# Side-chain changes in a minibinder for a Solanaceae cystatin domain-containing protein

Target sequence: MRTTAMRSFCPTEHRPLFFPIYYRQIEQSNGFDIYDYPGISSLAGIGPYPEFNEEAELLTELANRAIREYNEKECNVFKYKLLKIEKVNTQLTGYREYFMTVKVFNLTLATPIETFQIHAAKRVYNNDKFILCCRPKEEAADG

Starting binder, 79 residues: MLTKDEYRKKHAGLIVDMMEEAVDNIDDVEDPKEFAKAFMDEAGVKITDEEREVVIEIFVEQYELYLEAFKEEGISSNN

Structure prediction before any mutation:
Amino acid sequence: MRTTAMRSFCPTEHRPLFFPIYYRQIEQSNGFDIYDYPGISSLAGIGPYPEFNEEAELLTELANRAIREYNEKECNVFKYKLLKIEKVNTQLTGYREYFMTVKVFNLTLATPIETFQIHAAKRVYNNDKFILCCRPKEEAADG
Amino acid sequence: MLTKDEYRKKHAGLIVDMMEEAVDNIDDVEDPKEFAKAFMDEAGVKITDEEREVVIEIFVEQYELYLEAFKEEGISSNN
């Protein structure tokens, strides 16, 4: 067993720090933001999906549906239109779940580029699709 | 005579409805002015010719802002 200076920089000795940081990121962002993914799928339920453009048709359909449903709610004053899917995290449960961060246009104010967070799911074994949440991303500097 | 902002507020619902229809059918909107005229005719909007021209101007300005944002995000409908 090694007892030299190398253990201070051994990846194994830093392993516990990755998991608390990862879980804090997931908790604080409701699954939408992962900055330092450890790359160990068995230790993390929600992970980044950089290849999401391979499913662009499905994800655009889900995002458009979510924005349309958001626009139709009586408590929401502004109407929006999807511009771009910026990033996606995914999780496999009994569903394939997507945590999408998207850019939208405010049709009511005619202002570009606001950000929404959309949580959607597709059942693994058929084509059933669900919108679980859709909301503006909170920003701290709204004065 | 109302200001442009007063017309925007007065006709906010109409303008948003036009925007929503136009952006949902972006490939079918060849001339935004003609789109707005057709939309208002089909909706049966009863307004003066002066109000109509101001509403069209407001819509065209807002639609051009959308097209600019749409192109900047790397999505092209002109191919």
């Amino acid at each position: 067993m090694r007892t030299t200076a190398m253990r201070s920089f051994c990846p194994t000795e830093h392993r516990p720090l990755f998991f608390p940081i990862y879980y804090r990121q997931i908790e604080q962002s409701n699954g939408f933001d992962i900055y330092d993914y450890p790359g160990i799928s068995s230790l993390a339920g929600i992970g980044p999906y950089p290849e999401f453009n391979e499913e662009a048709e499905l994800l655009t359909e889900l995002a458009n549906r979510a924005i349309r449903e958001y626009n139709e709610k009586e408590c929401n004053v502004f109407k929006y239109k999807l511009l771009k899917i910026e990033k996606v995290n995914t999780q496999l449960t009994g569903y394939r779940e997507y945590f999408m961060t998207v850019k939208v246009f405010n049709l009511t104010l005619a202002t570009p580029i606001e950000t929404f967070q959309i949580h959607a799911a597709k059942r693994v074994y058929n084509n059933d699709k669900f919108i679980l949440c859709c909301r503006p991303k909170e920003e701290a500097a709204d004065g | 005579m109302l200001t442009k902002d007063e017309y925007r507020k007065k006709h906010a619902g109409l303008i948003v409805d036009m925007m929503e229809e136009a952006v949902d059918n972006i490939d079918d909107v060849e001339d935004p002015k003609e789109f707005a005229k057709a939309f208002m005719d089909e909706a049966g909007v009863k307004i003066t010719d002066e109000e109509r021209e101001v509403v069209i101007e407001i819509f065209v300005e807002q639609y051009e802002l959308y097209l600019e944002a749409f192109k900047e995000e790397g999505i092209s409908s002109n191919n």

The target is a cystatin domain-containing protein from the Solanaceae. Its site combines strand residues Lys81, Leu83, Lys84 and Phe105 with loop residues Val77 to Lys79, Leu107 to Thr111 and Ile113. The binder faces it with helices 1 and 3.

All structures here are models, and every effect on binding is computed rather than measured. Each round mutates the best design so far and is judged against it.

## Helices 1 and 3 across the strands

Round 1. Introduce Glu20Thr, Val23Ile and Tyr66His, and the prediction is a steep decline in binding. No reliable pose emerges. Originally, Glu20 forms a salt bridge with target Lys79, Val23 rests on target Lys81 and Leu107, and Tyr66 covers target Lys81, Leu83 and Phe105. Losing the charge or shrinking the ring could each be costly.

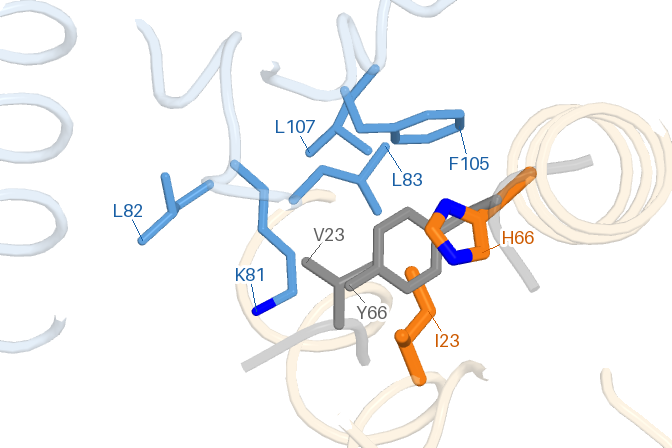
Tyr66His and Val23Ile near target Lys81, Leu83, Phe105 and Leu107, with old side chains gray, new ones orange and target residues blue. These views use one predicted model apiece and draw its polar contacts as dashes; the text counts only contacts that most of the models share.

Round 2. Asp17Gln with Leu65Ile appears largely inconsequential for predicted binding. Position 17 gives up a faint touch on target Lys79. Ile65 settles against target Phe105, where leucine only grazes it and Ala110. Neither mutation is kept.

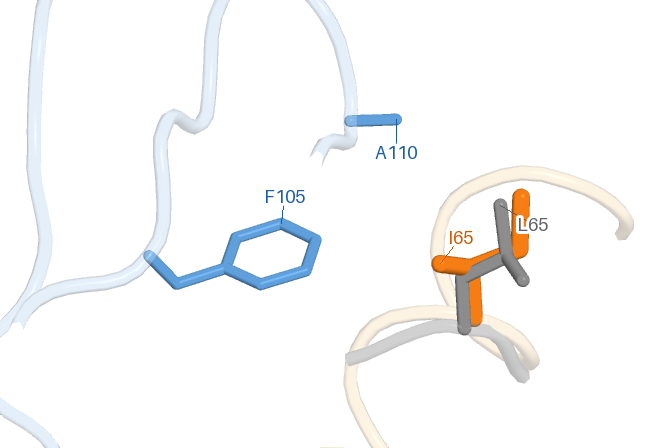
Leu65Ile beside target Phe105 and Ala110.

Round 3. After Tyr66Thr and Phe70Asp, modeled affinity is much lower, and the binder's placement is uncertain. Both original rings lie against target Leu83. Short polar side chains probably cover this greasy strand surface poorly.

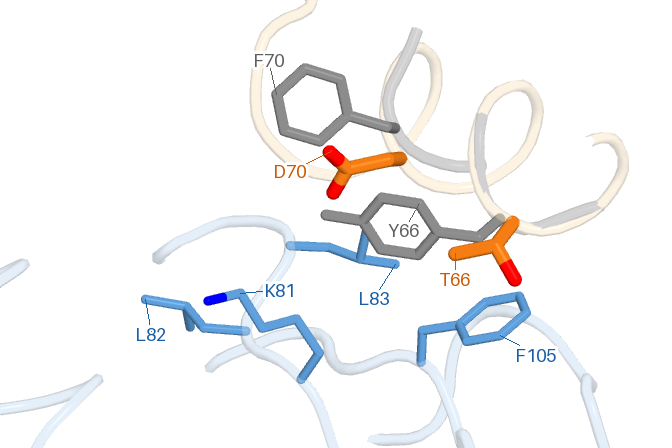
Tyr66Thr and Phe70Asp overlaid on the earlier pose, near target Lys81, Leu83 and Phe105.

## The target loops and the strand beside them

Round 4. Introducing Ala12Glu and Gln62Asn increases predicted affinity. Glu12 reaches target Thr108, whereas alanine has no steady partner, and Asn62 retains glutamine's contact with target Ala110. The added reach may help, though neither mutation is tested alone. Both are carried forward.

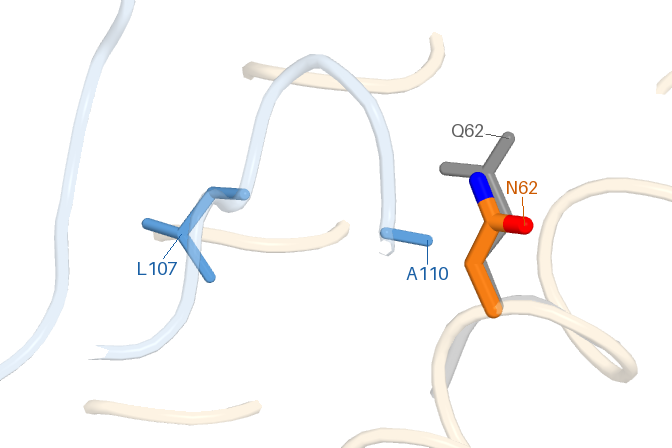
Gln62Asn beside target Leu107 and Ala110.

Round 5. The mutant carrying Val16Gly and Phe70His is classed as affinity-enhancing in the model. Direct packing loosens, at position 16 against target Lys79 and Thr108 and at position 70 against target Leu83. Tyr66 also leaves target Leu83, and Glu73 leaves target Ile113.

In exchange, Asn62 hydrogen-bonds to the backbone of target Leu107 and Thr108, and Leu65 meets target Ala110. Removing bulk plausibly lets the binder sit closer to this loop. Both mutations stay.

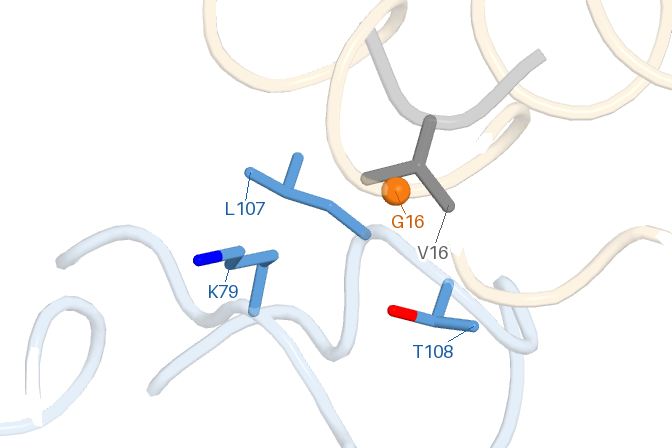
Val16Gly facing target Lys79, Leu107 and Thr108.

Round 6. Introducing Glu12Lys, Asp17His and His70Ser is expected to lower binding. Position 12 moves from target Thr108 to Val77, while positions 17 and 70 still only brush target Lys79 and Leu83, respectively. A positive charge near target Lys79 may be unfavorable. The round 5 design stands.

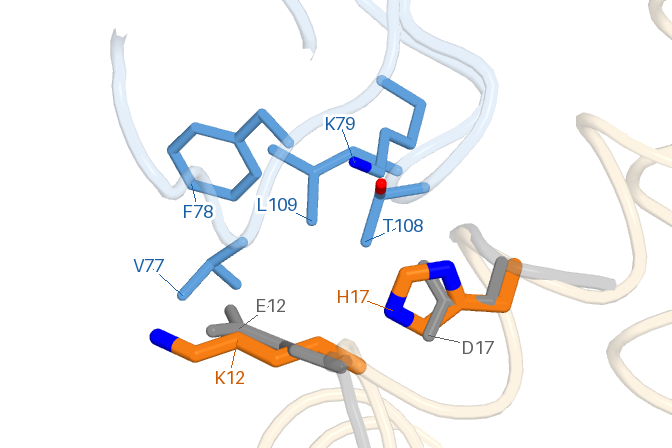
Glu12Lys and Asp17His near target Val77, Phe78, Lys79 and Thr108.

Round 7. Introduce Val23Ala and His70Leu, and predicted binding hardly shifts. Ala23 keeps valine's contact with target Lys81 and adds Leu107, and Leu70 packs more fully than histidine on target Leu83. Asp24 gains a salt bridge to target Arg68 and Tyr66 reaches target Leu107, but Leu65 loses target Phe105. These changes may cancel, and the pair is not retained.

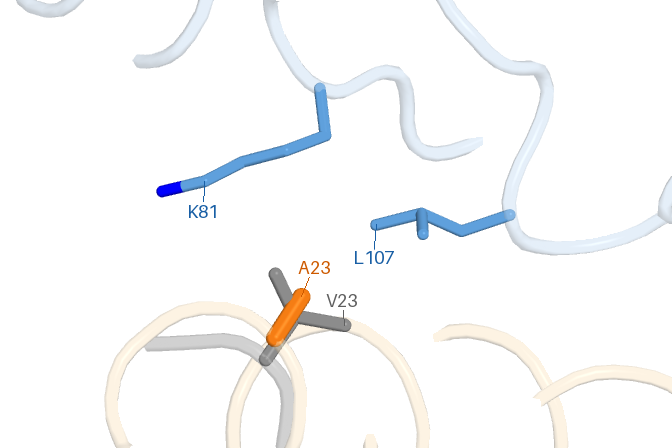
Val23Ala beside target Lys81 and Leu107.

Round 8. Glu12Lys, Ile15His and Asp24Gln together appear highly detrimental to modeled binding. Lys12 again trades target Thr108 for Val77, His15 remains marginal like isoleucine, and neutral Gln24 loses the salt bridge to target Lys81. Asn62's backbone hydrogen bonds and Leu65's contact with target Ala110 also disappear, suggesting a weaker hold on the whole loop.

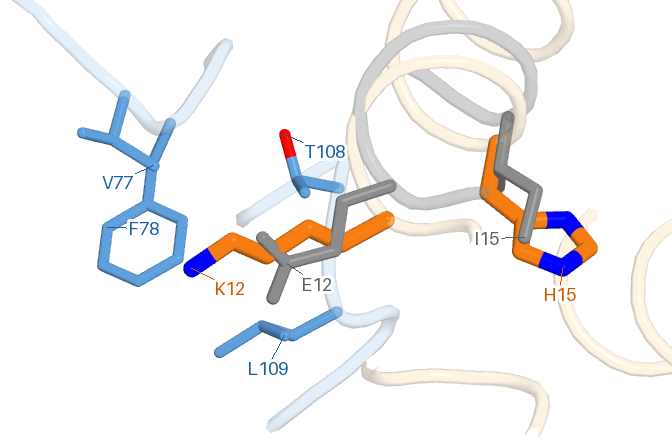
Glu12Lys and Ile15His near target Val77, Phe78, Thr108 and Leu109.

## The ends of the interface

Round 9. After Asp5Glu, Glu20Lys and Glu73Val, predicted affinity is higher. Position 5 has no steady contact either way. Lys20 lies against target Phe78, replacing glutamate's salt bridge to target Lys79. Val73 gives up a salt bridge to target Lys103 but still packs on target Leu83 and Lys84, whose hydrocarbon surfaces should suit it.

Elsewhere, Tyr66 leaves target Lys81, Glu12 adds target Val77, and Arg8 packs on target Leu109 while hydrogen-bonding to the Thr108 backbone. Glu12 now pairs with target Lys79, perhaps compensating for Glu20. All three mutations are carried forward, with the credit unresolved.

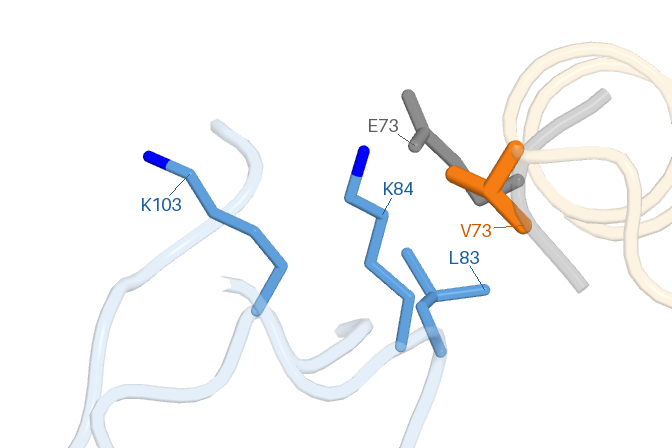
Glu73Val beside target Leu83, Lys84 and Lys103.

Round 10. Introducing Glu12Gln and Leu65Ala sharply decreases computed affinity. Gln12 only skims target Val77 and Thr108, losing the Lys79 salt bridge and Thr108 hydrogen bond. Ala65 keeps target Phe105 but loses Ala110, and Arg8 slips off target Leu109. Glutamine is about the size of glutamate, so the missing charge is a reasonable suspect, alongside the shortened position 65.

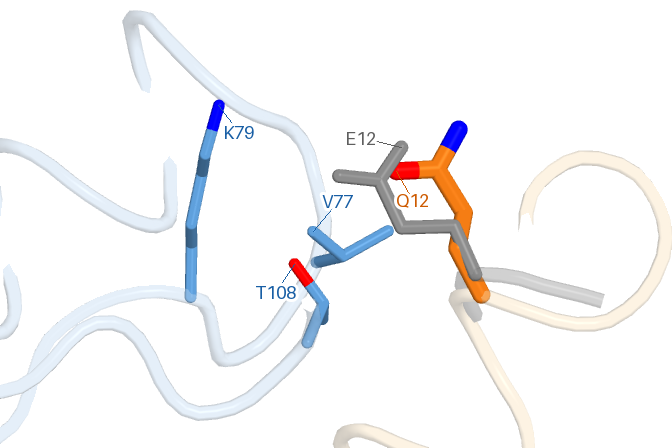
Glu12Gln near target Val77, Lys79 and Thr108.

Round 11. The mutant with Met19Pro, Tyr66Phe and Ile75Val is predicted to be strongly affinity-reducing, and has no dependable pose. Beforehand, Met19 contacts target Leu107, Tyr66 target Leu83 and Phe105, and Ile75 target Leu83 and Lys84. Proline lacks a backbone NH and may disrupt helix 1, overshadowing the subtler substitutions.

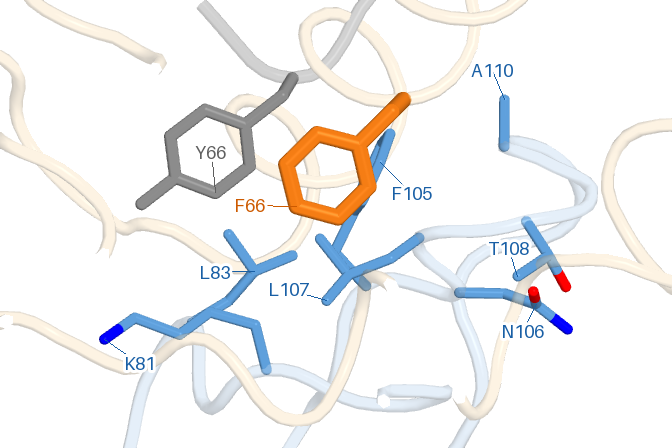
Tyr66Phe overlaid on the earlier pose, near target Lys81, Leu83, Phe105 and Leu107.

## Helix 1 along the loops, with its helix 3 partners

Round 12. Introducing Gly16Met and Lys20Asn will greatly lower binding, according to the model, which cannot place the binder reliably. Gly16 just touches target Phe78 and Thr108, so methionine may crowd that gap. Asparagine is also shorter than the lysine that rests on target Phe78.

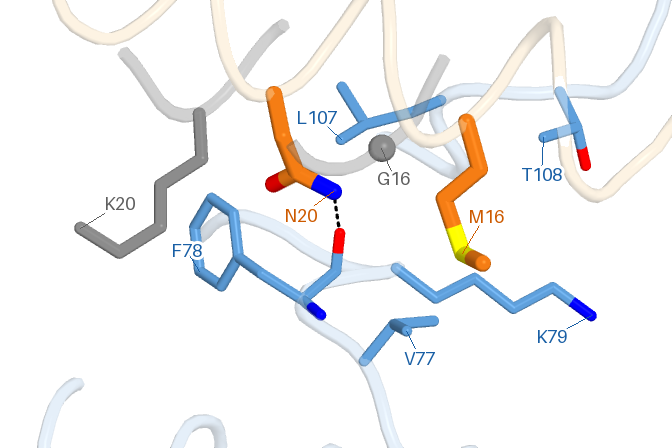
Gly16Met and Lys20Asn near target Phe78, Lys79, Leu107 and Thr108.

Round 13. Introduce Met1Gly and Gly16Val, and the computed result is a large decline in binding. Val16 regains packing on target Lys79 and Thr108, but the pose shifts. Arg8 loses its hold on target Thr108 and Leu109, and Glu12 loses target Val77. Position 1 makes no steady contact in either form, so valine is the likelier cause: its own packing seems to come at its neighbors' expense.

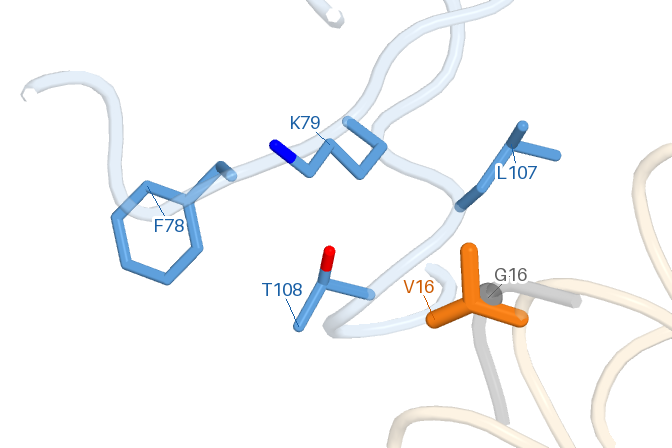
Gly16Val facing target Phe78, Lys79, Leu107 and Thr108.

Round 14. Gly13Leu, Tyr66Phe and Ile75Glu appear very damaging to predicted binding. Leu13, like glycine, only brushes target Val77. Phe66 keeps target Phe105 but exchanges Leu83 for Lys81, and Glu75 loses isoleucine's packing on target Leu83 and Lys84. Arg8's loop contacts and Glu12's salt bridge also go. Uncovering target Leu83 may contribute, though the contacts cannot single out a cause.

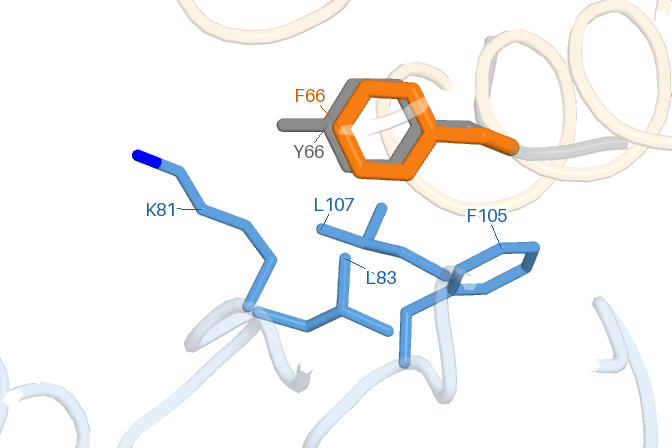
Tyr66Phe beside target Lys81, Leu83, Phe105 and Leu107.

Round 15. After Arg8Trp, Ile15Leu and Gly16Ile, expected affinity is far lower, with no trustworthy pose. Tryptophan is unlikely to reproduce arginine's flexible reach to the backbone of target Thr108. Ile15 is only a marginal contact, while a branched side chain at 16 may again crowd the loops.

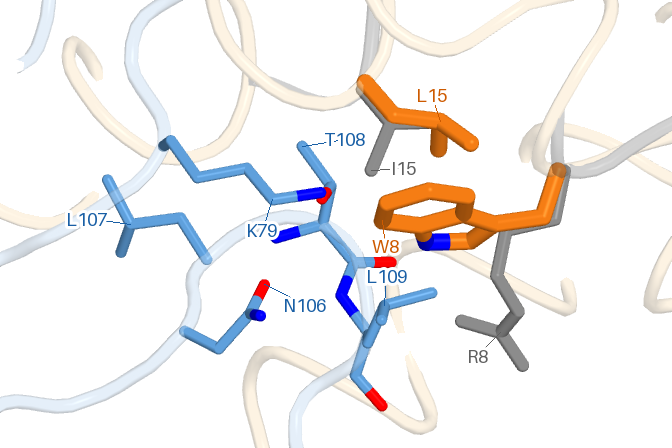
Arg8Trp and Ile15Leu overlaid on the earlier pose, near target Leu107, Thr108 and Leu109.

Round 16. Introducing Glu12Leu, Asp17Asn and Val23Ile markedly decreases modeled affinity. Leu12 packs on target Phe78 and Thr108 but cannot supply glutamate's salt bridge or hydrogen bond. Asn17 leaves target Phe78, Ile23 keeps target Lys81 but loses Leu107, and Asp24's salt bridge to target Lys81 breaks. Nonpolar packing seems a poor exchange for these polar links.

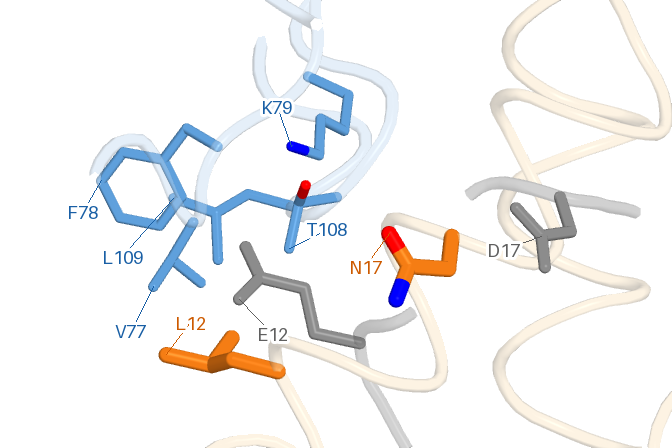
Glu12Leu and Asp17Asn near target Val77, Phe78, Lys79 and Thr108.

Round 17. The mutant with Arg8Thr, Met19Gln and Val73Met is classed as strongly affinity-reducing in the prediction, and its pose is unresolved. Threonine is probably too short to reach target Thr108 as arginine does. Glutamine puts a polar group where Met19 meets target Leu107, and methionine may fit target Leu83 and Lys84 less neatly than valine.

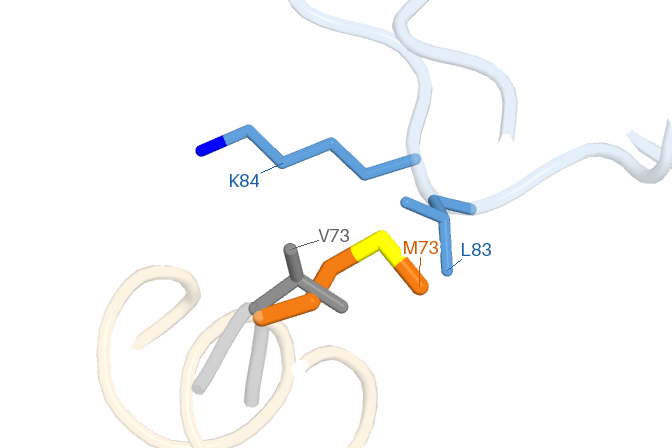
Val73Met overlaid on the earlier pose, beside target Leu83 and Lys84.

## What the target wants

The round 9 design is the best overall, with a confidently modeled interface and far better predicted binding than the start. It carries Asp5Glu, Ala12Glu, Val16Gly, Glu20Lys, Gln62Asn, Phe70His and Glu73Val.

Final binder: MLTKEEYRKKHEGLIGDMMKEAVDNIDDVEDPKEFAKAFMDEAGVKITDEEREVVIEIFVENYELYLEAHKEVGISSNN

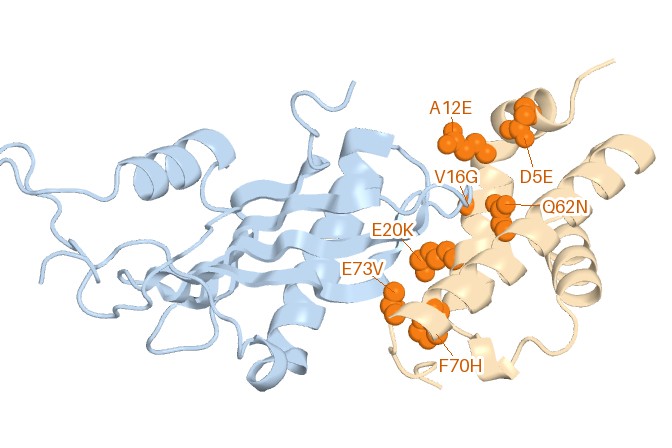
The final complex, with the target pale blue, the binder pale orange and side chains that differ from the start as orange spheres.

Since mutations come in groups, preferences at single positions are inferences. At the target loops, the predictions favor Arg8 and Asn62 as hydrogen-bond donors to the exposed backbone around Thr108, an acidic Glu12 for target Lys79, and glycine at 16 to leave room. Asp17 and Lys20 lie against target Phe78, and Asp24 pairs with target Lys81.

Nearby, they favor nonpolar cover: Met19 and a compact residue at 23 for target Leu107, Leu65, Tyr66 and Ala69 around target Phe105, and Val73 and Ile75 on target Leu83 and Lys84. Position 70 appears to accept histidine or leucine.

The predictions argue against bulk at 16, removing the acids at 12 and 24, replacing Arg8 or Tyr66, and proline within helix 1. They also disfavor polar substitutions at 19 and 75, which face hydrophobic parts of the target.